# Reshaping a nanobody against a DUF4878 protein

Our starting design is a nanobody that rests all three CDR loops against a DUF4878 domain-containing protein from unclassified Armatimonadota. Every structure and binding effect here is a computed prediction, not an experimental finding.

Target: MSILTLAVFGQAQNTGPESAIRQYHQALLASPAGEDLGPVIPQQNPGATQPFNQLIGQLLRAGAQVRFGRITKQLPDATVEVAYLRPNGETWAFLYVLRREQGVWRVDVEQTARGSLNRS

Starting nanobody: QVQLVETGGGLVQAGGSLRLSCAASGRDIYLYIFAWFRQAPGTEREFVALITPLGDTNYADSVKGRFVISRDNDKNMAYLQMNSLKSEDTAIYYCGAAEFSDDDDADDPSEYSYWGQGTQVTVSS

The predicted pose of the binder on its target:
Amino acid sequence: MSILTLAVFGQAQNTGPESAIRQYHQALLASPAGEDLGPVIPQQNPGATQPFNQLIGQLLRAGAQVRFGRITKQLPDATVEVAYLRPNGETWAFLYVLRREQGVWRVDVEQTARGSLNRS
Amino acid sequence: QVQLVETGGGLVQAGGSLRLSCAASGRDIYLYIFAWFRQAPGTEREFVALITPLGDTNYADSVKGRFVISRDNDKNMAYLQMNSLKSEDTAIYYCGAAEFSDDDDADDPSEYSYWGQGTQVTVSS
């Protein structure tokens, strides 16, 4: 039995900020053109977030290891440190911004991109 | 929203080397593709090289093996190292920036929203 078999069966459960980020990552992998971004805050200007979505999607497709760091919750808001470790040793780090709306955590991609902890 | 300033142009002997720099200012510079284009009098802007946020590069056939593009995301800089220069490399060199996308037409100048003022490179025989 793999850990994936212990995942929620039937309905996806967005049980926390980390889960929302994992669903965002899965959506980027499943929909490379960005047609479904998973649990994100809707943007008035989708073009403002498209470059960030592209960057994260390419990091994931290139095999970056994802590491979650500090999670800070102040309902309805949260932040999560996320690092992407490329096989070539390069690390990209971001402070993800999330908001809980009607029981669902959603990634604020625009604020996440602007608050980056970017490293080469 | 993005401003670009090229430096490093000048006069150089054929066979010599020159390094161009492009300083970018603005928000979220790390999310931009940088490219170098060049233009000789009476011609259209010609693609030279590009580099993506993740460091992937592409070069025009005429410069491949001689020119190297690089970037420094901490300093918001892009560079073009030009080696083995030839007289046909004489041109005004422009730095361009475009938002990161998976568009394969990034060698087209119409894809770039921001441009620098250009820097002259003259290769003497």

Numbering is sequential along each chain, not by an antibody scheme. The nanobody meets a helical stretch of the target, from Pro51 to Leu59, alongside the strand residues Arg86, Trp92 and Phe94. Its CDR1 also reaches the target's helical Ala113 and Arg114. Each design is compared with the best so far, which we call the parent.

## D28Y

We begin in CDR1, where Asp28 only grazes the target's Ala113 and Arg114. The affinity prediction for D28Y is an improvement over the parent. Tyr28 lies against both residues, reaches the target's Ala48 and hydrogen-bonds to Arg114. The ring probably covers surface that the short aspartate cannot. This becomes the parent.

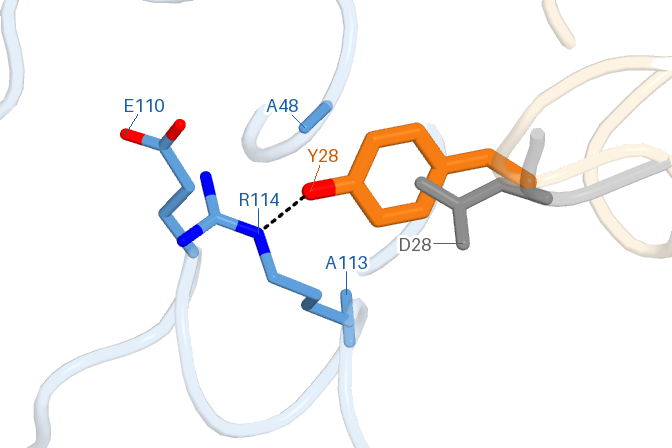
D28Y beside the target's Ala48, Ala113 and Arg114, with the old side chain gray, the new one orange and target residues blue. These views use one predicted model apiece and draw its polar contacts as dashes; a bond that most other predictions lack is treated as absent in the text.

## R27Y + Y30Q + S101L

In CDR1, Arg27 sits against the target's like-charged Arg114, while Tyr30 contacts its Leu55, Trp92 and Phe94 and hydrogen-bonds to its Ala113 backbone. Ser101, in CDR3, brushes the target's Gln54. This variant is a far weaker predicted binder, with no reliable pose. Losing the Tyr30 ring is plausibly costly, but the three changes cannot be separated.

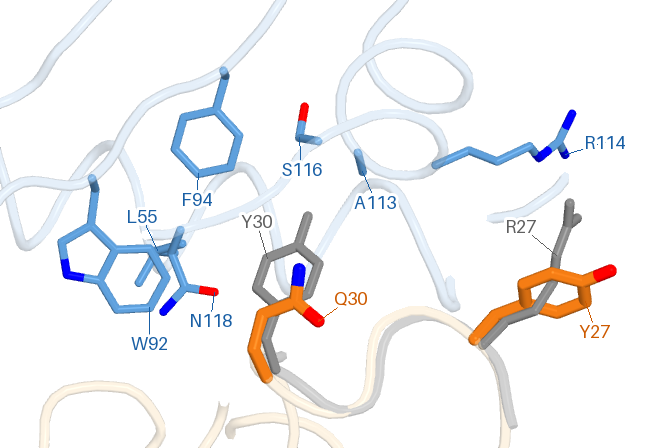
Y30Q and R27Y, laid onto the parent's pose, near the target's Trp92, Phe94 and Arg114.

## Y30F + S101A + D102E

Here Tyr30 keeps its ring but loses its hydroxyl, and two CDR3 neighbours of the target's Gln54 change too. The computed effect is to weaken binding greatly, leaving the placement uncertain. Phenylalanine cannot make a side-chain hydrogen bond to the target's Ala113, which may matter, though the CDR3 changes could also contribute.

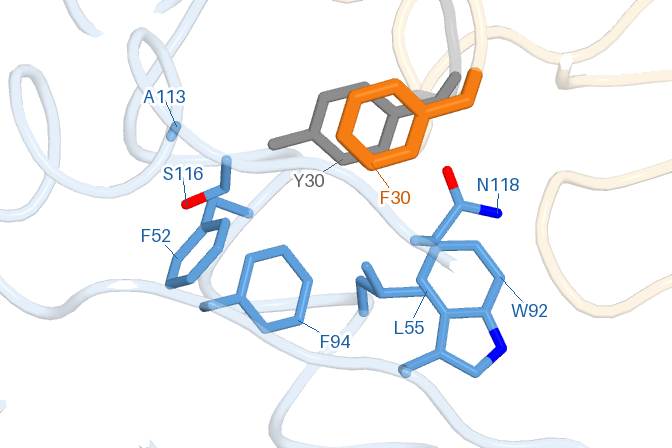
Y30F, laid onto the parent's pose, among the target's Leu55, Trp92, Phe94 and Ala113.

## A98Q + S101Q

In CDR3, Ala98 has no lasting target contact and Ser101 skims the target's Gln54. This variant is predicted to bind about as strongly as the parent. Neither glutamine adds a contact, which probably explains the tie, and we keep the parent.

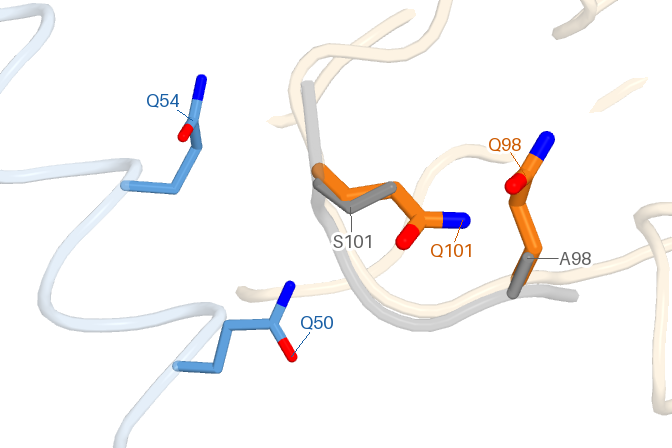
S101Q and A98Q with the target's Gln50 and Gln54.

## R27Q + P53I + F100N

Arg27 adjoins the target's Arg114, and Pro53 in CDR2 lightly meets its Leu55 and Trp92. Phe100 in CDR3 covers the target's Pro51, Gln54, Leu55 and Gln58. Predicted affinity declines steeply, and no dependable pose emerges. Asparagine would cover less of that helix, while replacing proline could alter CDR2's shape.

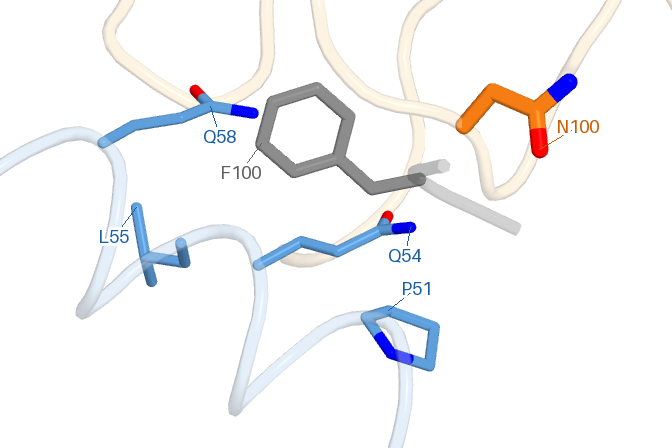
F100N facing the target's Pro51, Gln54, Leu55 and Gln58.

## R27L

Now Arg27 changes alone, removing a positive charge beside the target's Arg114. The variant is a much weaker binder in the prediction, without a settled placement. We might expect relieving repulsion to help, so the contacts do not explain this result.

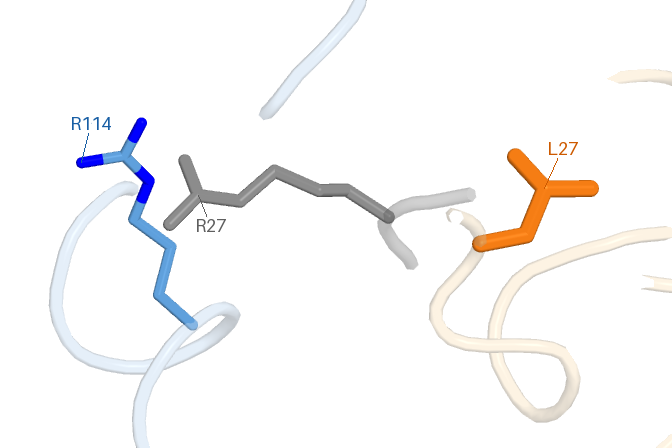
R27L next to the target's Arg114.

## S101Q + D103S + A106L

Of these CDR3 residues, only Ser101 reaches the target, faintly, at Gln54. Together the changes strengthen predicted binding. Gln101 is just as peripheral, and Ser103 and Leu106 make no persistent contact, so the interface offers no explanation. Loop shape or reduced negative charge might be involved. All three carry forward.

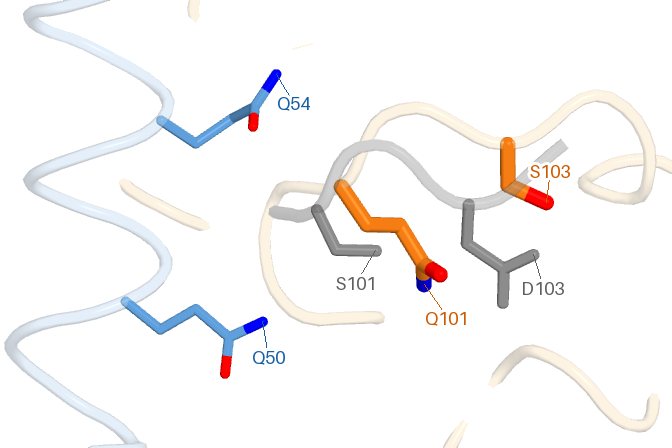
S101Q and D103S with the target's Gln50 and Gln54.

## L31N + F100V

Leu31, in CDR1, nestles against the target's Pro51, Phe52 and Leu55, and Phe100 covers the same helix. This variant is expected to bind far less strongly than the parent, and its pose is unresolved. One change adds polarity and the other removes bulk; either could spoil a hydrophobic fit.

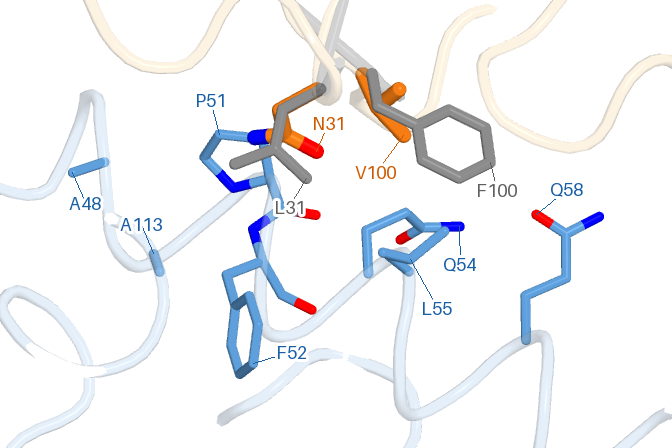
L31N and F100V, laid onto the parent's pose, by the target's Pro51, Phe52 and Leu55.

## L54H + F100Q

The binder's Leu54, in CDR2, contacts the target's Leu55, Gln58, Leu59, Arg86 and Trp92, and its backbone hydrogen-bonds to Arg86. Phe100 shares the Leu55 and Gln58 contacts. Computed affinity falls sharply, with no trustworthy pose. Both replacements are more polar, probably a poor match for the target's leucines.

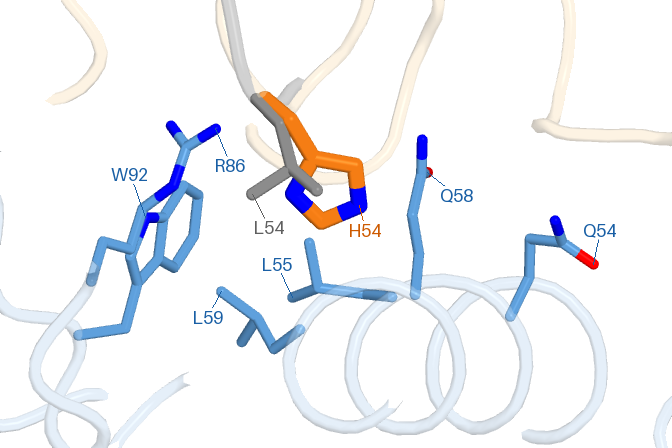
L54H, laid onto the parent's pose, near the target's Leu55, Leu59, Arg86 and Trp92.

## L31P + F100H

Again we change Leu31 and Phe100, which both lean on the target's Pro51 and Leu55. The variant is a far poorer predicted binder and cannot be placed reliably. Proline may distort CDR1, and histidine offers a smaller, more polar ring; their shares are unknown.

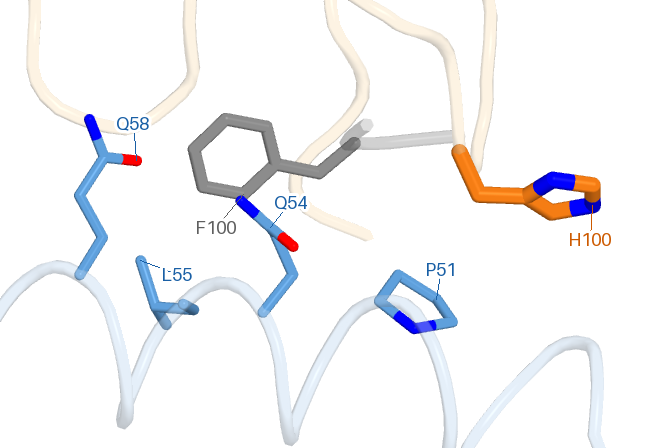
F100H, laid onto the parent's pose, against the target's Pro51, Gln54, Leu55 and Gln58.

## L54S + E99H

Leu54 bridges the target's helix and strands, while Glu99 in CDR3 touches its Gly47 and Pro51. The pair greatly weakens modelled binding, and the pose is left in doubt. Serine probably leaves leucine's space unfilled, though His99 may contribute.

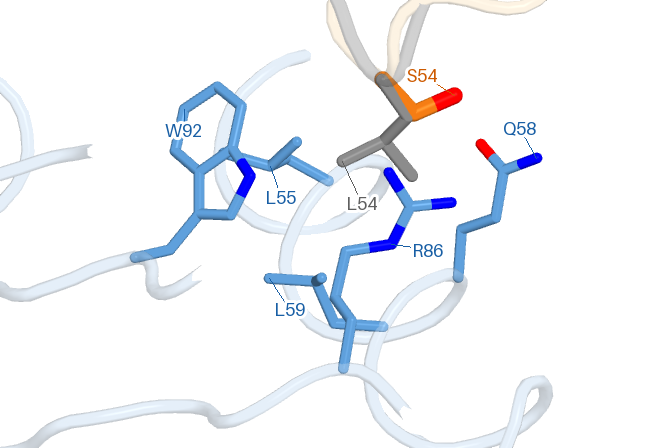
L54S, laid onto the parent's pose, by the target's Leu55, Leu59 and Trp92.

## Y30S

This time Tyr30 alone changes, at its seat among the target's Leu55, Trp92, Phe94 and Ala113. The variant is predicted to bind much less strongly, with no convincing pose. Serine keeps a hydroxyl, but likely lacks both the reach for the backbone hydrogen bond and the surface to cover the aromatic residues.

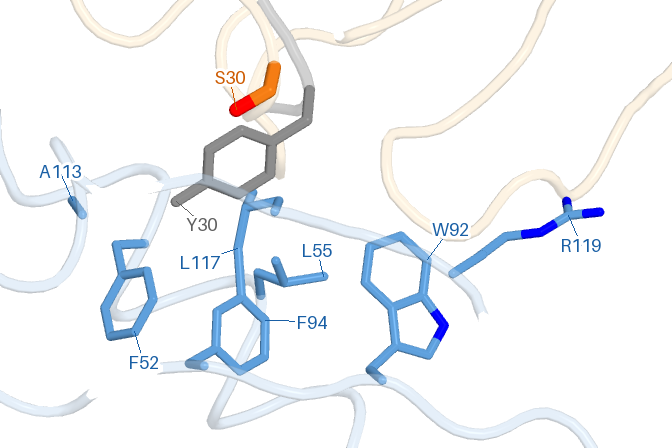
Y30S with the target's Leu55, Trp92, Phe94 and Ala113.

## R27L + F100Y

Arg27 is still near the target's Arg114, and Phe100 spans its helix from Pro51 to Gln58. Predicted affinity improves over the parent. Leu27 has no stable target contact, and Tyr100 keeps the target's Pro51, Gln54 and Leu55 but not Gln58.

The like-charge pairing is gone and an aromatic ring remains, which may suit the site. Yet R27L alone fared very badly in an earlier parent, so context appears to matter and neither change earns sole credit. Both carry forward.

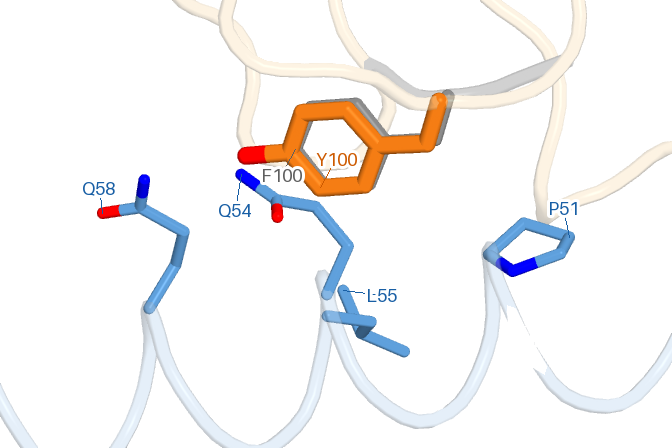
F100Y beside the target's Pro51, Gln54, Leu55 and Gln58.

## Y30Q + P53R

Tyr30 now also touches the target's Ser116, and Pro53 sits at the edge of its Leu55 and Trp92. This variant is a much weaker computed binder, lacking a credible pose. That fits a need for tyrosine at position 30, although a bulky, charged Arg53 could also be disruptive.

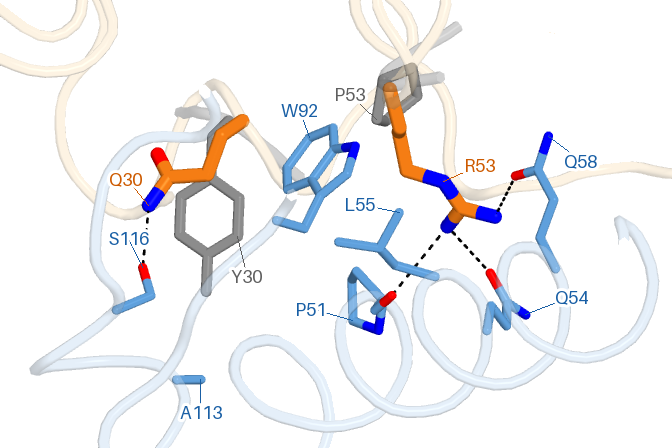
Y30Q and P53R near the target's Leu55, Trp92, Ala113 and Ser116.

## L54Y

We return to Leu54, lodged between the target's Leu55, Leu59 and Trp92. Tyrosine here weakens predicted binding severely, and the placement becomes unreliable. Its long, flat side chain probably does not fit where a compact, branched one does.

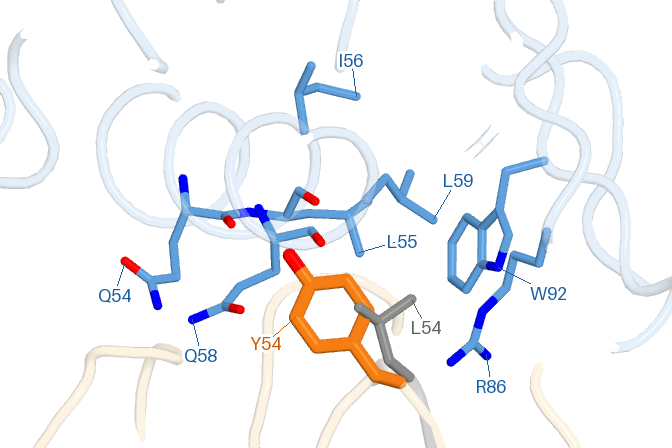
L54Y, laid onto the parent's pose, among the target's Leu55, Leu59, Arg86 and Trp92.

## Y28A + L54Q

Tyr28 contacts the target's Ala48, Ala113 and Arg114, and Leu54 occupies the site by its Leu59 and Trp92. This variant is expected to bind far less strongly, with no well-defined pose. Alanine gives up the ring and its hydrogen bond, while glutamine brings polarity to a greasy site; both may cost.

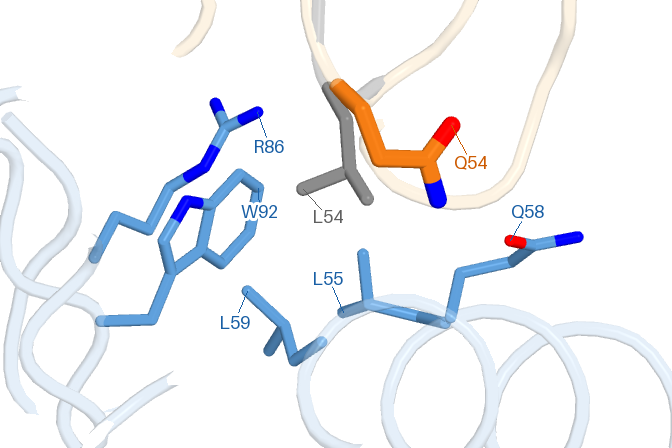
L54Q, laid onto the parent's pose, near the target's Leu55, Leu59 and Trp92.

## L54E

Here an acid replaces Leu54, which touches the target's Arg86 as well as its leucines and Trp92. Predicted affinity drops a long way, and the pose is indeterminate. Burying a charge among nonpolar residues likely outweighs any attraction to the arginine.

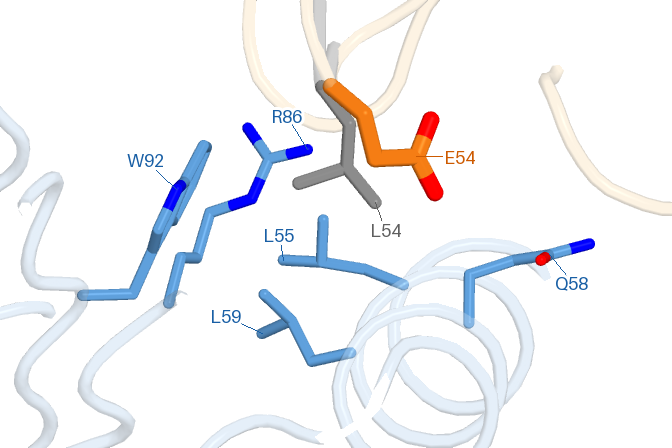
L54E, laid onto the parent's pose, beside the target's Leu55, Leu59, Arg86 and Trp92.

## L31V

Leu31, resting on the target's Pro51, Phe52 and Leu55, is shortened by one carbon. The variant is a far weaker predicted binder. Of those residues, Val31 retains only Pro51. Elsewhere, Tyr100 trades the target's Pro51 for Gln58, Glu99 loses its contact with Gly47, and Leu54 no longer lies against Arg86. Leucine's reach seems to help seat the whole interface.

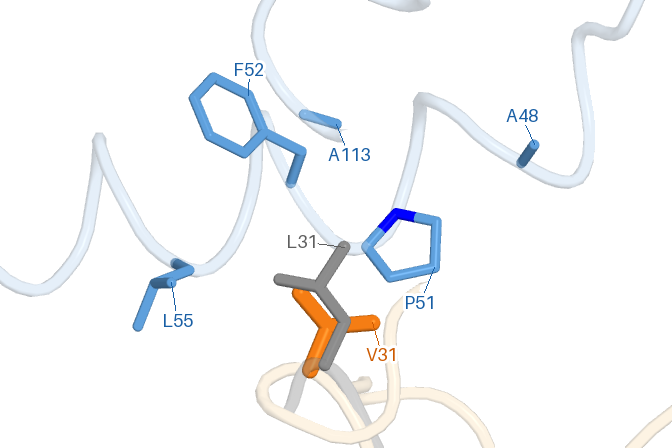
L31V with the target's Pro51, Phe52 and Leu55.

## What this target wants

The best design combines R27L + D28Y + F100Y + S101Q + D103S + A106L. It is predicted to bind far better than the start, with a confidently modelled interface that includes framework Asn73 against the target's Arg119.

Final nanobody: QVQLVETGGGLVQAGGSLRLSCAASGLYIYLYIFAWFRQAPGTEREFVALITPLGDTNYADSVKGRFVISRDNDKNMAYLQMNSLKSEDTAIYYCGAAEYQDSDDLDDPSEYSYWGQGTQVTVSS

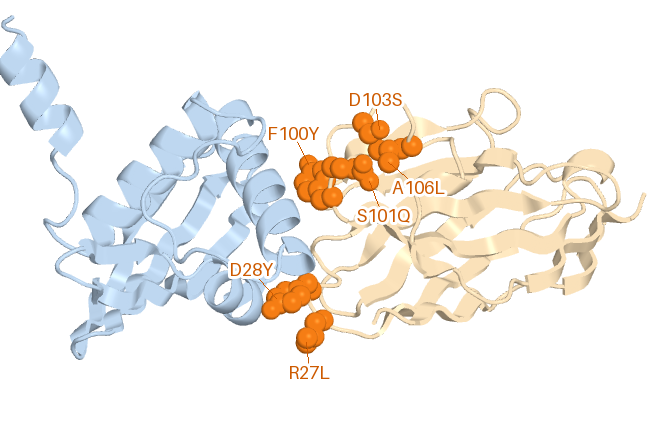
The final complex, target pale blue and binder pale orange, with side chains that differ from the start as orange spheres.

The predictions favor a hydrophobic core around the target's Leu55. They favor leucine at binder position 31, long enough to reach the target's Phe52, and leucine at 54, fitted against its Leu59 and Trp92. Tyrosine suits position 30, contacting the target's Trp92 and Phe94 while hydrogen-bonding to its Ala113 backbone, and position 28, engaging its Arg114. Position 100 appears to want phenylalanine or tyrosine across the helix, though it never changes alone.

Leu27 is favored only in the later combination, and the CDR3 changes at 101, 103 and 106 only as a group. The predictions argue against shrinking the core residues, making them polar or charged, or placing a large ring at binder position 54.